A binder for this site has to satisfy several kinds of chemistry at once. The target, a putative acyltransferase from Streptococcus, offers a strand edge with backbone groups free to hydrogen bond, nonpolar patches bordered by charged side chains, and a glycine-rich loop. A 65-residue minibinder must reach them all with a single fold.

The target sequence is: MDEKDLKAVHIFHVNKQEEVDAYARVFVEDGKVVFGRLVTAPSARGKGLGSRLVEEILNLCTEKWPRKIIEIEAQEQVVGLYEKFGFVSQGEPFIFESRPHIKMIYNK

The starting binder is: RRLRGWVPVPAEDPDFERLMAEPADLPFNADDDVEPSPEDAALADEFLRELAPLLRAAVERARRQ

Computed backbone of the complex, before any changes:
Amino acid sequence: MDEKDLKAVHIFHVNKQEEVDAYARVFVEDGKVVFGRLVTAPSARGKGLGSRLVEEILNLCTEKWPRKIIEIEAQEQVVGLYEKFGFVSQGEPFIFESRPHIKMIYNK
Amino acid sequence: RRLRGWVPVPAEDPDFERLMAEPADLPFNADDDVEPSPEDAALADEFLRELAPLLRAAVERARRQ
Repeated sequence: MDEKDLKAVHIFHVNKQEEVDAYARVFVEDGKVVFGRLVTAPSARGKGLGSRLVEEILNLCTEKWPRKIIEIEAQEQVVGLYEKFGFVSQGEPFIFESRPHIKMIYNK
Repeated sequence: RRLRGWVPVPAEDPDFERLMAEPADLPFNADDDVEPSPEDAALADEFLRELAPLLRAAVERARRQ
């Protein structure tokens, strides 16, 4: 069934030196779009690349899954990045992979 | 010709899934307003370096189809 054949999408940025300097993983879980593992290379910081990554993810999600909500489990210390795009924290923080996280939802 | 810019790919590689499934206290941080520690920055560099060949292989497979 095509709707059950959903695959993770890896979105990443390749710089002029052909190095991967930004990455995230996007997939569908329980009928919701989820993304995570957002990272930028330390050498690429300070250039707005992380915000560009979130923007590219949102563009992809709107194109590929226009009717699905987006729900993530964000590391608590970087909630500010997602809040700039309109994500809103939900519920209480929790520990995942030894770091505090909080659920966030993007409302279109 | 050469990969540049933003690239989305699906991937179904067992080695790629193994790398992503390993329990790891990785500091996934793309927020310019939050400075990572030197240790966390090094882990981010290592993760991206290990991931890059898997991503390139996935792009190559997609282009052959």

All structures and outcomes here come from computer predictions of the interface, and none is measured. At the start, the binder lays its first strand along target His10 to Val14, runs a long loop past target Arg37 to Gly48, and rests its second helix on target Val20, Tyr23 and Pro42. Each round mutates the incumbent, the best design so far. Residues belong to the binder unless marked as the target's.

Round 1 makes G5F and L51H, and the predicted effect on binding, judged against the incumbent, is a large reduction. Gly5 pairs through its backbone with target Val14, whereas Phe5 only grazes the strand. In the second helix, His51 loses the contact Leu51 makes with target Tyr23. Trp6 also parts from target Ala22 and Leu49. A bulky ring may disturb the pairing, and histidine may be too polar for leucine's place, but the two effects cannot be separated.

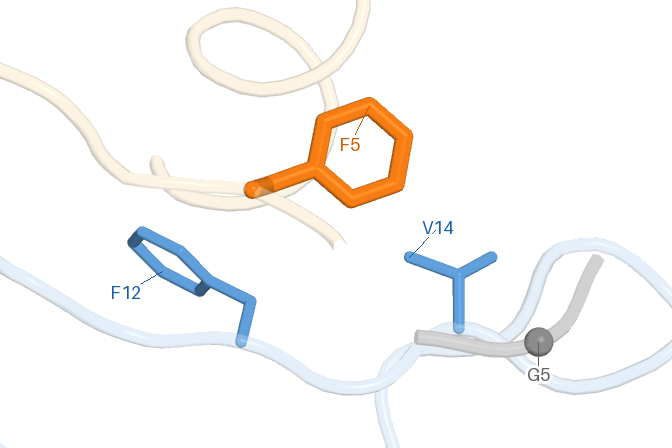
G5F beside target Phe12 and Val14, with the old binder laid onto the new pose, the old side chain gray, the new one orange and target residues blue. Here and below, any dashes link polar atoms that lie close in one sampled model; the text counts only contacts that most of the models share.

In round 2, V9L with A52I is predicted to weaken binding. Leu9 keeps the backbone bond to target His10 and the contact with target Phe12, and Ile52 still meets target Val20. The larger side chains find no new partners, while Asn29 loses its backbone bond to target Leu38 and gains one to target Thr40. The local contacts do not explain the decline.

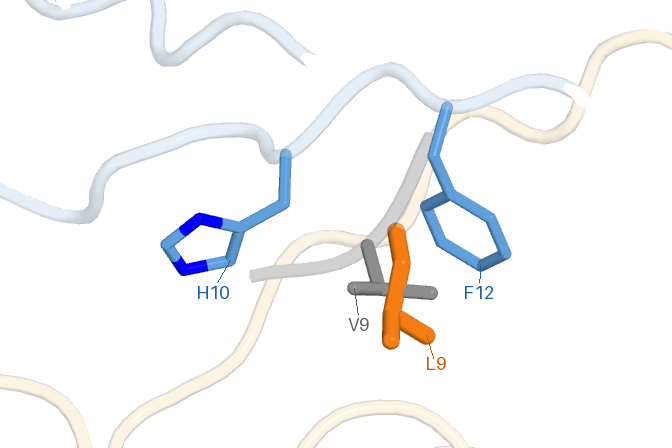
V9L with target His10 and Phe12.

Round 3 sets R4W and D33R against the incumbent, and the prediction is stronger binding. Arg4 hardly reaches the target, but Trp4 settles among target Ile11, Phe12, His13, Leu49, Arg52, Leu53 and Glu56, the pocket Trp6 occupies in the starting design. The strand slides by two residues, so Leu3 now pairs with target Val14 and Gly5 with target Phe12, while Trp6 moves to target Val9. In the loop, Arg33 gives up the salt bridge from Asp33 to target Lys84. The new register, with both indole rings against the target, is the likelier source of the gain. Both mutations are carried forward.

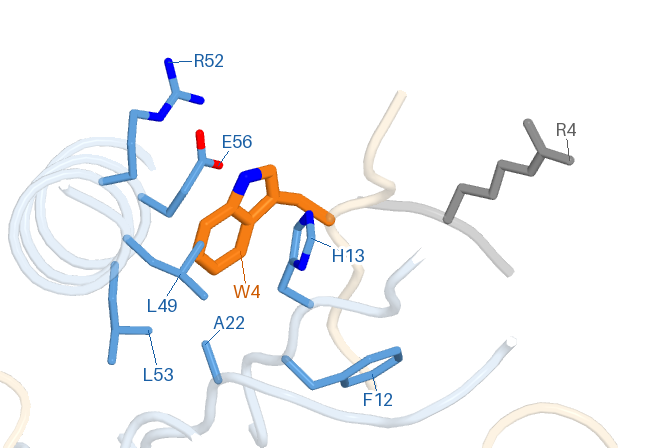
R4W among target Phe12, His13, Leu49, Arg52, Leu53 and Glu56, with the old binder laid onto the new pose.

For V7T and D32A in round 4, the computed result is much weaker binding. Thr7 preserves the backbone pairing with target His10. Asp32, however, hydrogen bonds to the backbone of target Gly46, Lys47 and Gly48, and Ala32 keeps only a backbone bond to target Arg45. Glycine-rich loops often cradle an anion with their amide groups, so removing the carboxylate is the probable cost, although Thr7 may contribute.

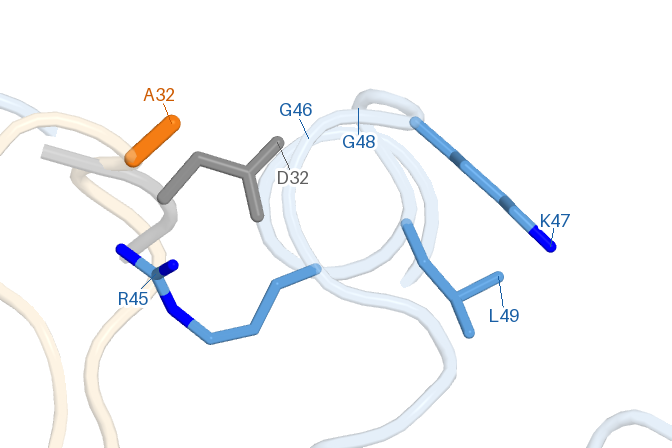
D32A beside the target loop from Arg45 to Leu49.

In round 5, the variant with R2E and F28Q is predicted to perform worse than the incumbent. Glu2 turns an idle loop position into a contact with target His13 and a salt bridge to target Arg52. Gln28 abandons the place of Phe28 on target Arg37 and Val39 and turns toward target Gln75, Gln77 and Val78. The new polar contacts apparently do not repay the loss of the ring.

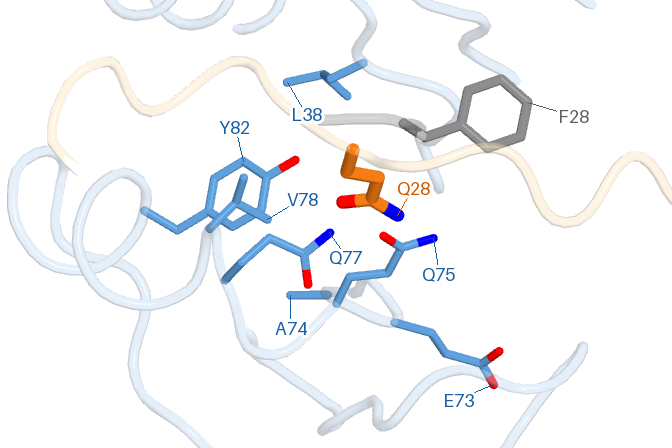
F28Q with target Leu38, Gln75, Gln77 and Val78.

Round 6 brings R1L and V7F, whose modelled effect on binding is a large reduction. Position 1 has no lasting contact in either form. Phe7 touches target Phe12 but loses the backbone bond from Val7 to target His10, and the pairings of Val9 with target Ala8 and Ala11 with target Leu6 go too. The ring seems to peel this end of the strand away.

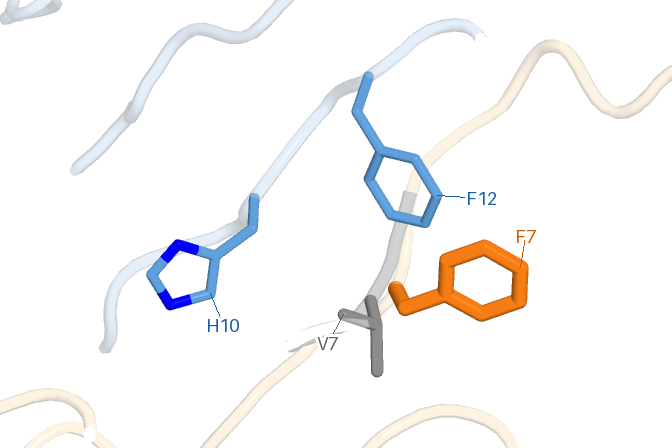
V7F with target His10 and Phe12.

In round 7, L3K, A11G and L48A together are predicted to weaken binding greatly. In the incumbent, Leu3 and Ala11 pair with target Val14 and Leu6 at opposite ends of the strand, and Leu48 lies on target Asp21, Val39 and Ala41. The variant cannot be placed reliably on the target, so its contacts are unknown and no single mutation can be blamed.

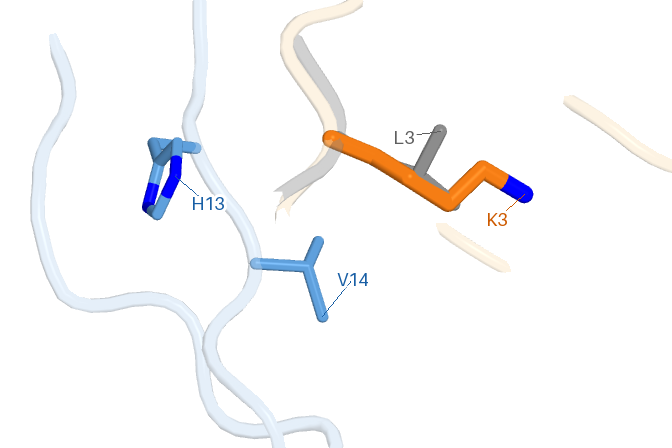
L3K near target His13 and Val14.

Round 8 compares D31M and R33K with the incumbent, and binding is predicted to be weaker. Met31 still touches target Val78 and reaches target Gln77, but loses the contact of Asp31 with target Leu81 and its backbone bond to target Arg45. Lys33, like Arg33, holds no partner. Asn29 also unpairs from target Leu38, suggesting that methionine alters the path of the loop.

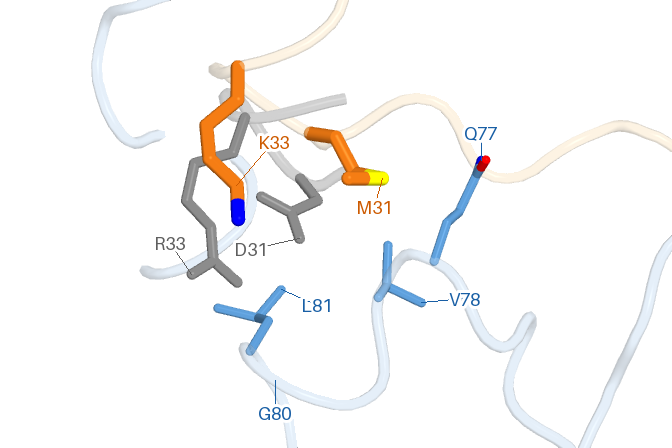
D31M and R33K with target Gln77, Val78, Gly80 and Leu81.

Round 9 combines R33A, D45V and L51F, and much weaker binding is computed. Position 33 stays out of contact, and Val45 meets target Pro42 just as Asp45 does. Phe51 loses target Tyr23, as does Met20, and Ala11 unpairs from target Leu6. Since phenylalanine is nonpolar and still misses the contact, position 51 may depend on shape more than on polarity.

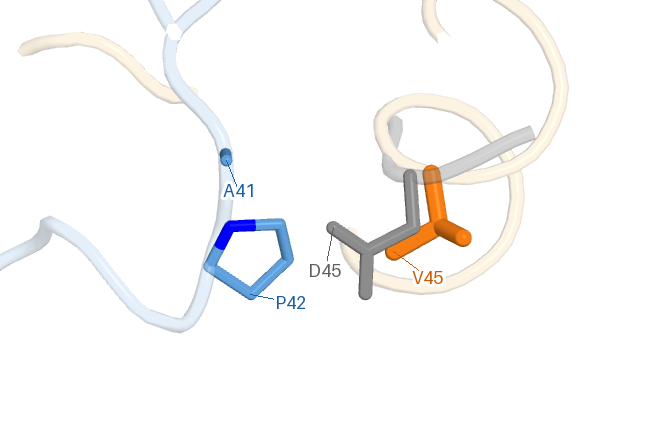
D45V with target Ala41 and Pro42.

The round 10 variant, A30G with L51F, is expected to bind far worse than the incumbent. Ala30 rests against target Leu38, while Gly30, lacking the methyl group, only brushes nearby residues. Phe51 again misses target Tyr23, with the same losses at Met20 and Ala11. That repetition casts suspicion on L51F, though it is never tested alone.

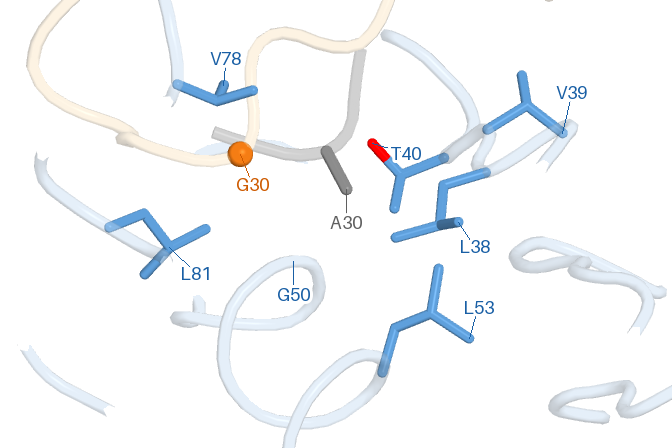
A30G near target Leu38, Val39, Val78 and Leu81.

Round 11 makes R1K and E17S, and the predicted effect on binding is a reduction. Neither the terminal residue nor position 17, in the first helix, keeps hold of the target before or after. The contacts offer no explanation.

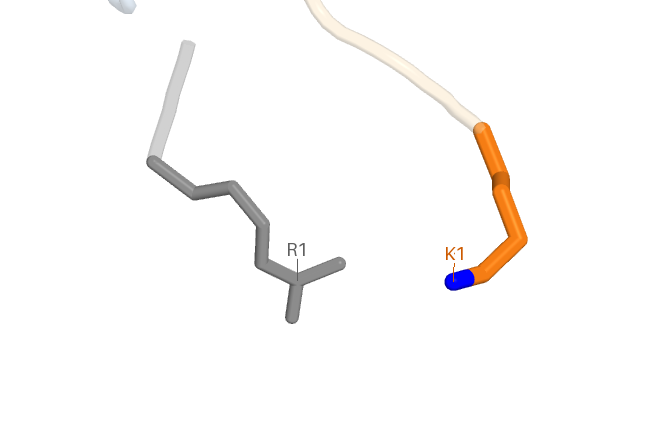
R1K, with the old binder laid onto the new pose and no target residue close enough to draw.

In round 12, P8E, M20F and F28Y are predicted to strengthen binding. Pro8 only skims the target strand, whereas Glu8 forms a salt bridge with target Lys64. Phe20, in the first helix, keeps the side-chain contacts of Met20 with target Tyr23 and Arg37 and adds target Arg25, though the backbone bond to that Arg37 goes. Tyr28 retains the ring's place on target Arg37 and Val39 and adds a hydrogen bond to the arginine. Aromatic rings suit the flat, cationic ends of arginines, but any of these mutations could supply the gain. All are carried forward.

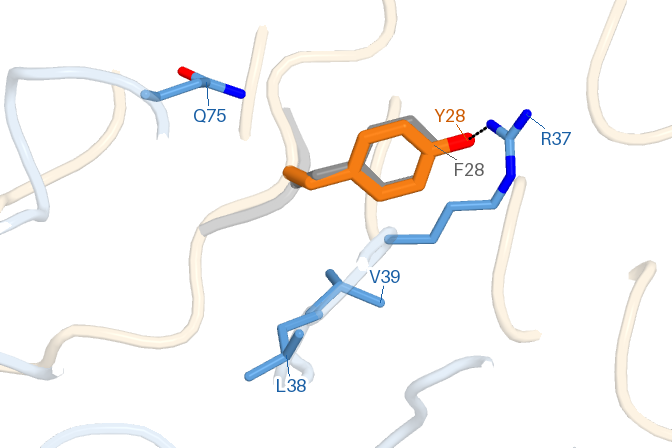
F28Y with target Arg37, Leu38, Val39 and Gln75.

Round 13 weighs R2P and P23F against the incumbent, and the modelled binding is stronger. Arg2, by now touching target His13, gives way to a proline lying against target Asn15 and Lys16. Loop position 23 stays clear of the target, and Phe20 loses target Tyr23. Proline may steady the entry to the strand, but these modest changes explain the result only weakly. Both mutations are kept.

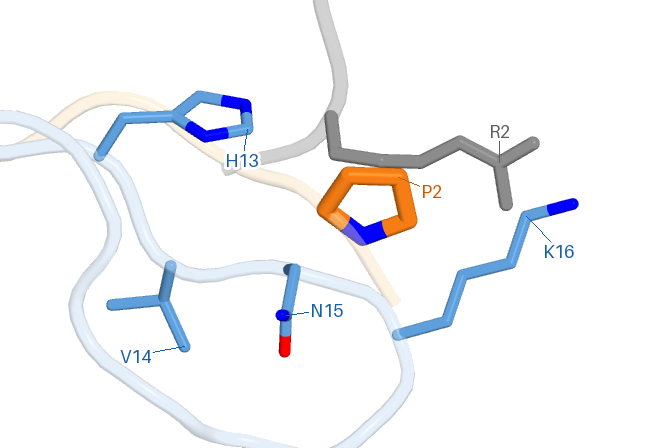
R2P with target His13, Val14, Asn15 and Lys16.

For E12R and A41L in round 14, computed binding is essentially unaltered. Loop position 12 has no regular partner with either charge, and Leu41 touches target Pro42 as Ala41 does. These positions appear tolerant, and the incumbent stays.

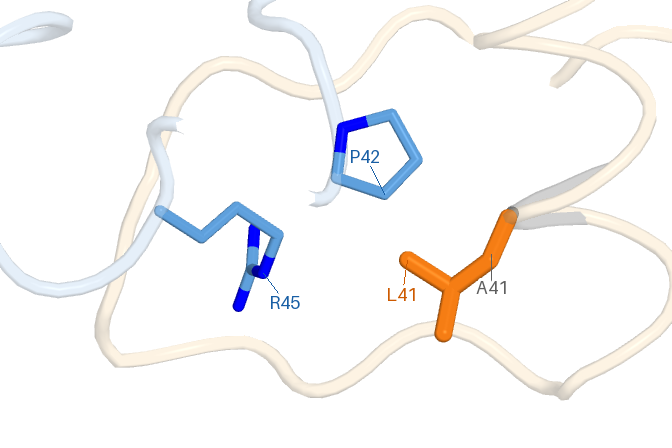
A41L with target Pro42 and Arg45.

In round 15, the variant with W4K, L26E and P36E is predicted to perform worse than the incumbent. Lys4 forms a salt bridge with target Glu56 but vacates the pocket Trp4 fills around target Ala22, Leu49 and Leu53. Glu26 gains hydrogen bonds to target Gln75, Glu97 and His101, where Leu26 is scarcely engaged, and Glu36 replaces the proline's contact with target Arg45 by a salt bridge. Asn29 and Asp31 lose backbone bonds to the target. Exposed charge pairs compete with water, so they probably cannot make up for the indole and the loop's lost bonds.

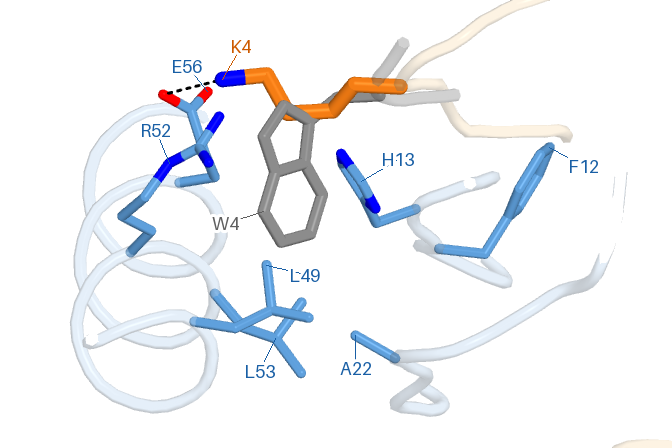
W4K with target Phe12, His13, Ala22, Leu49, Leu53 and Glu56.

Round 16 introduces A11Q and A52F, and the predicted effect on binding is neutral. Gln11 keeps the backbone bonds to target Leu6 and Arg25 and extends to target Lys7, Ala8 and Phe27. Phe52 meets target Val20 just as alanine does. The added contacts bring no clear advantage, so neither mutation is kept.

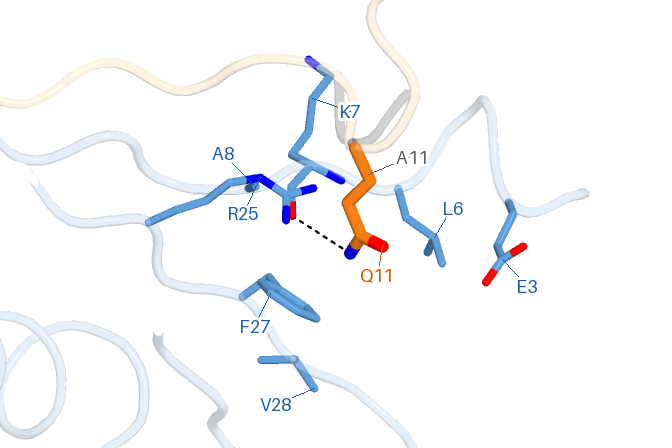
A11Q with target Leu6, Lys7, Ala8, Arg25 and Phe27.

The best design overall is the incumbent from round 13, carrying R2P, R4W, P8E, M20F, P23F, F28Y and D33R. It is predicted to bind far better than the start, and its interface is modelled with confidence.

Its sequence is: RPLWGWVEVPAEDPDFERLFAEFADLPYNADDRVEPSPEDAALADEFLRELAPLLRAAVERARRQ

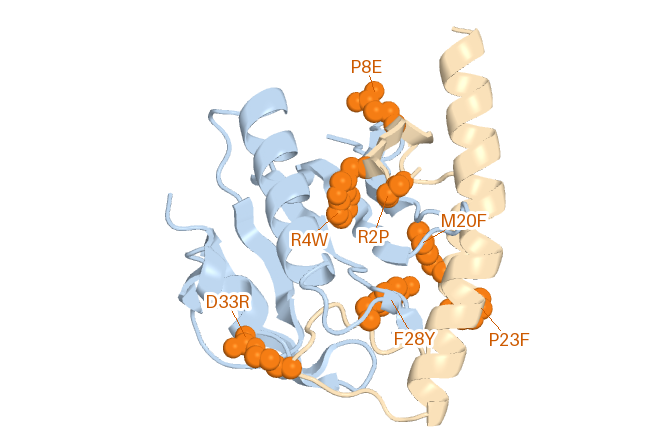
The final complex, with the target pale blue, the binder pale orange and the side chains that differ from the start as orange spheres.

Because every round changes several residues, the lessons for single positions remain inferences. The predictions favor unbroken backbone pairing from Leu3 to Ala11 along target Val14 to Leu6, with small residues at 5 and 7, tryptophan at 4 in the pocket by target Leu49 and Leu53, and glutamate at 8 facing target Lys64. They favor aromatic rings at 20 and 28 around target Arg37, alanine at 30 against target Leu38, and aspartates at 31 and 32, the latter bonded to the backbone of target Gly46 to Gly48. In the second helix, they favor keeping Leu48 on target Val39 and Leu51 on target Tyr23, while positions 41 and 52 appear to accept more bulk. The changes to avoid, on these predictions, are rings that interrupt the strand pairing or replace Leu51, removal of the Asp32 carboxylate, and any trade of well-seated aromatic side chains for surface polar contacts.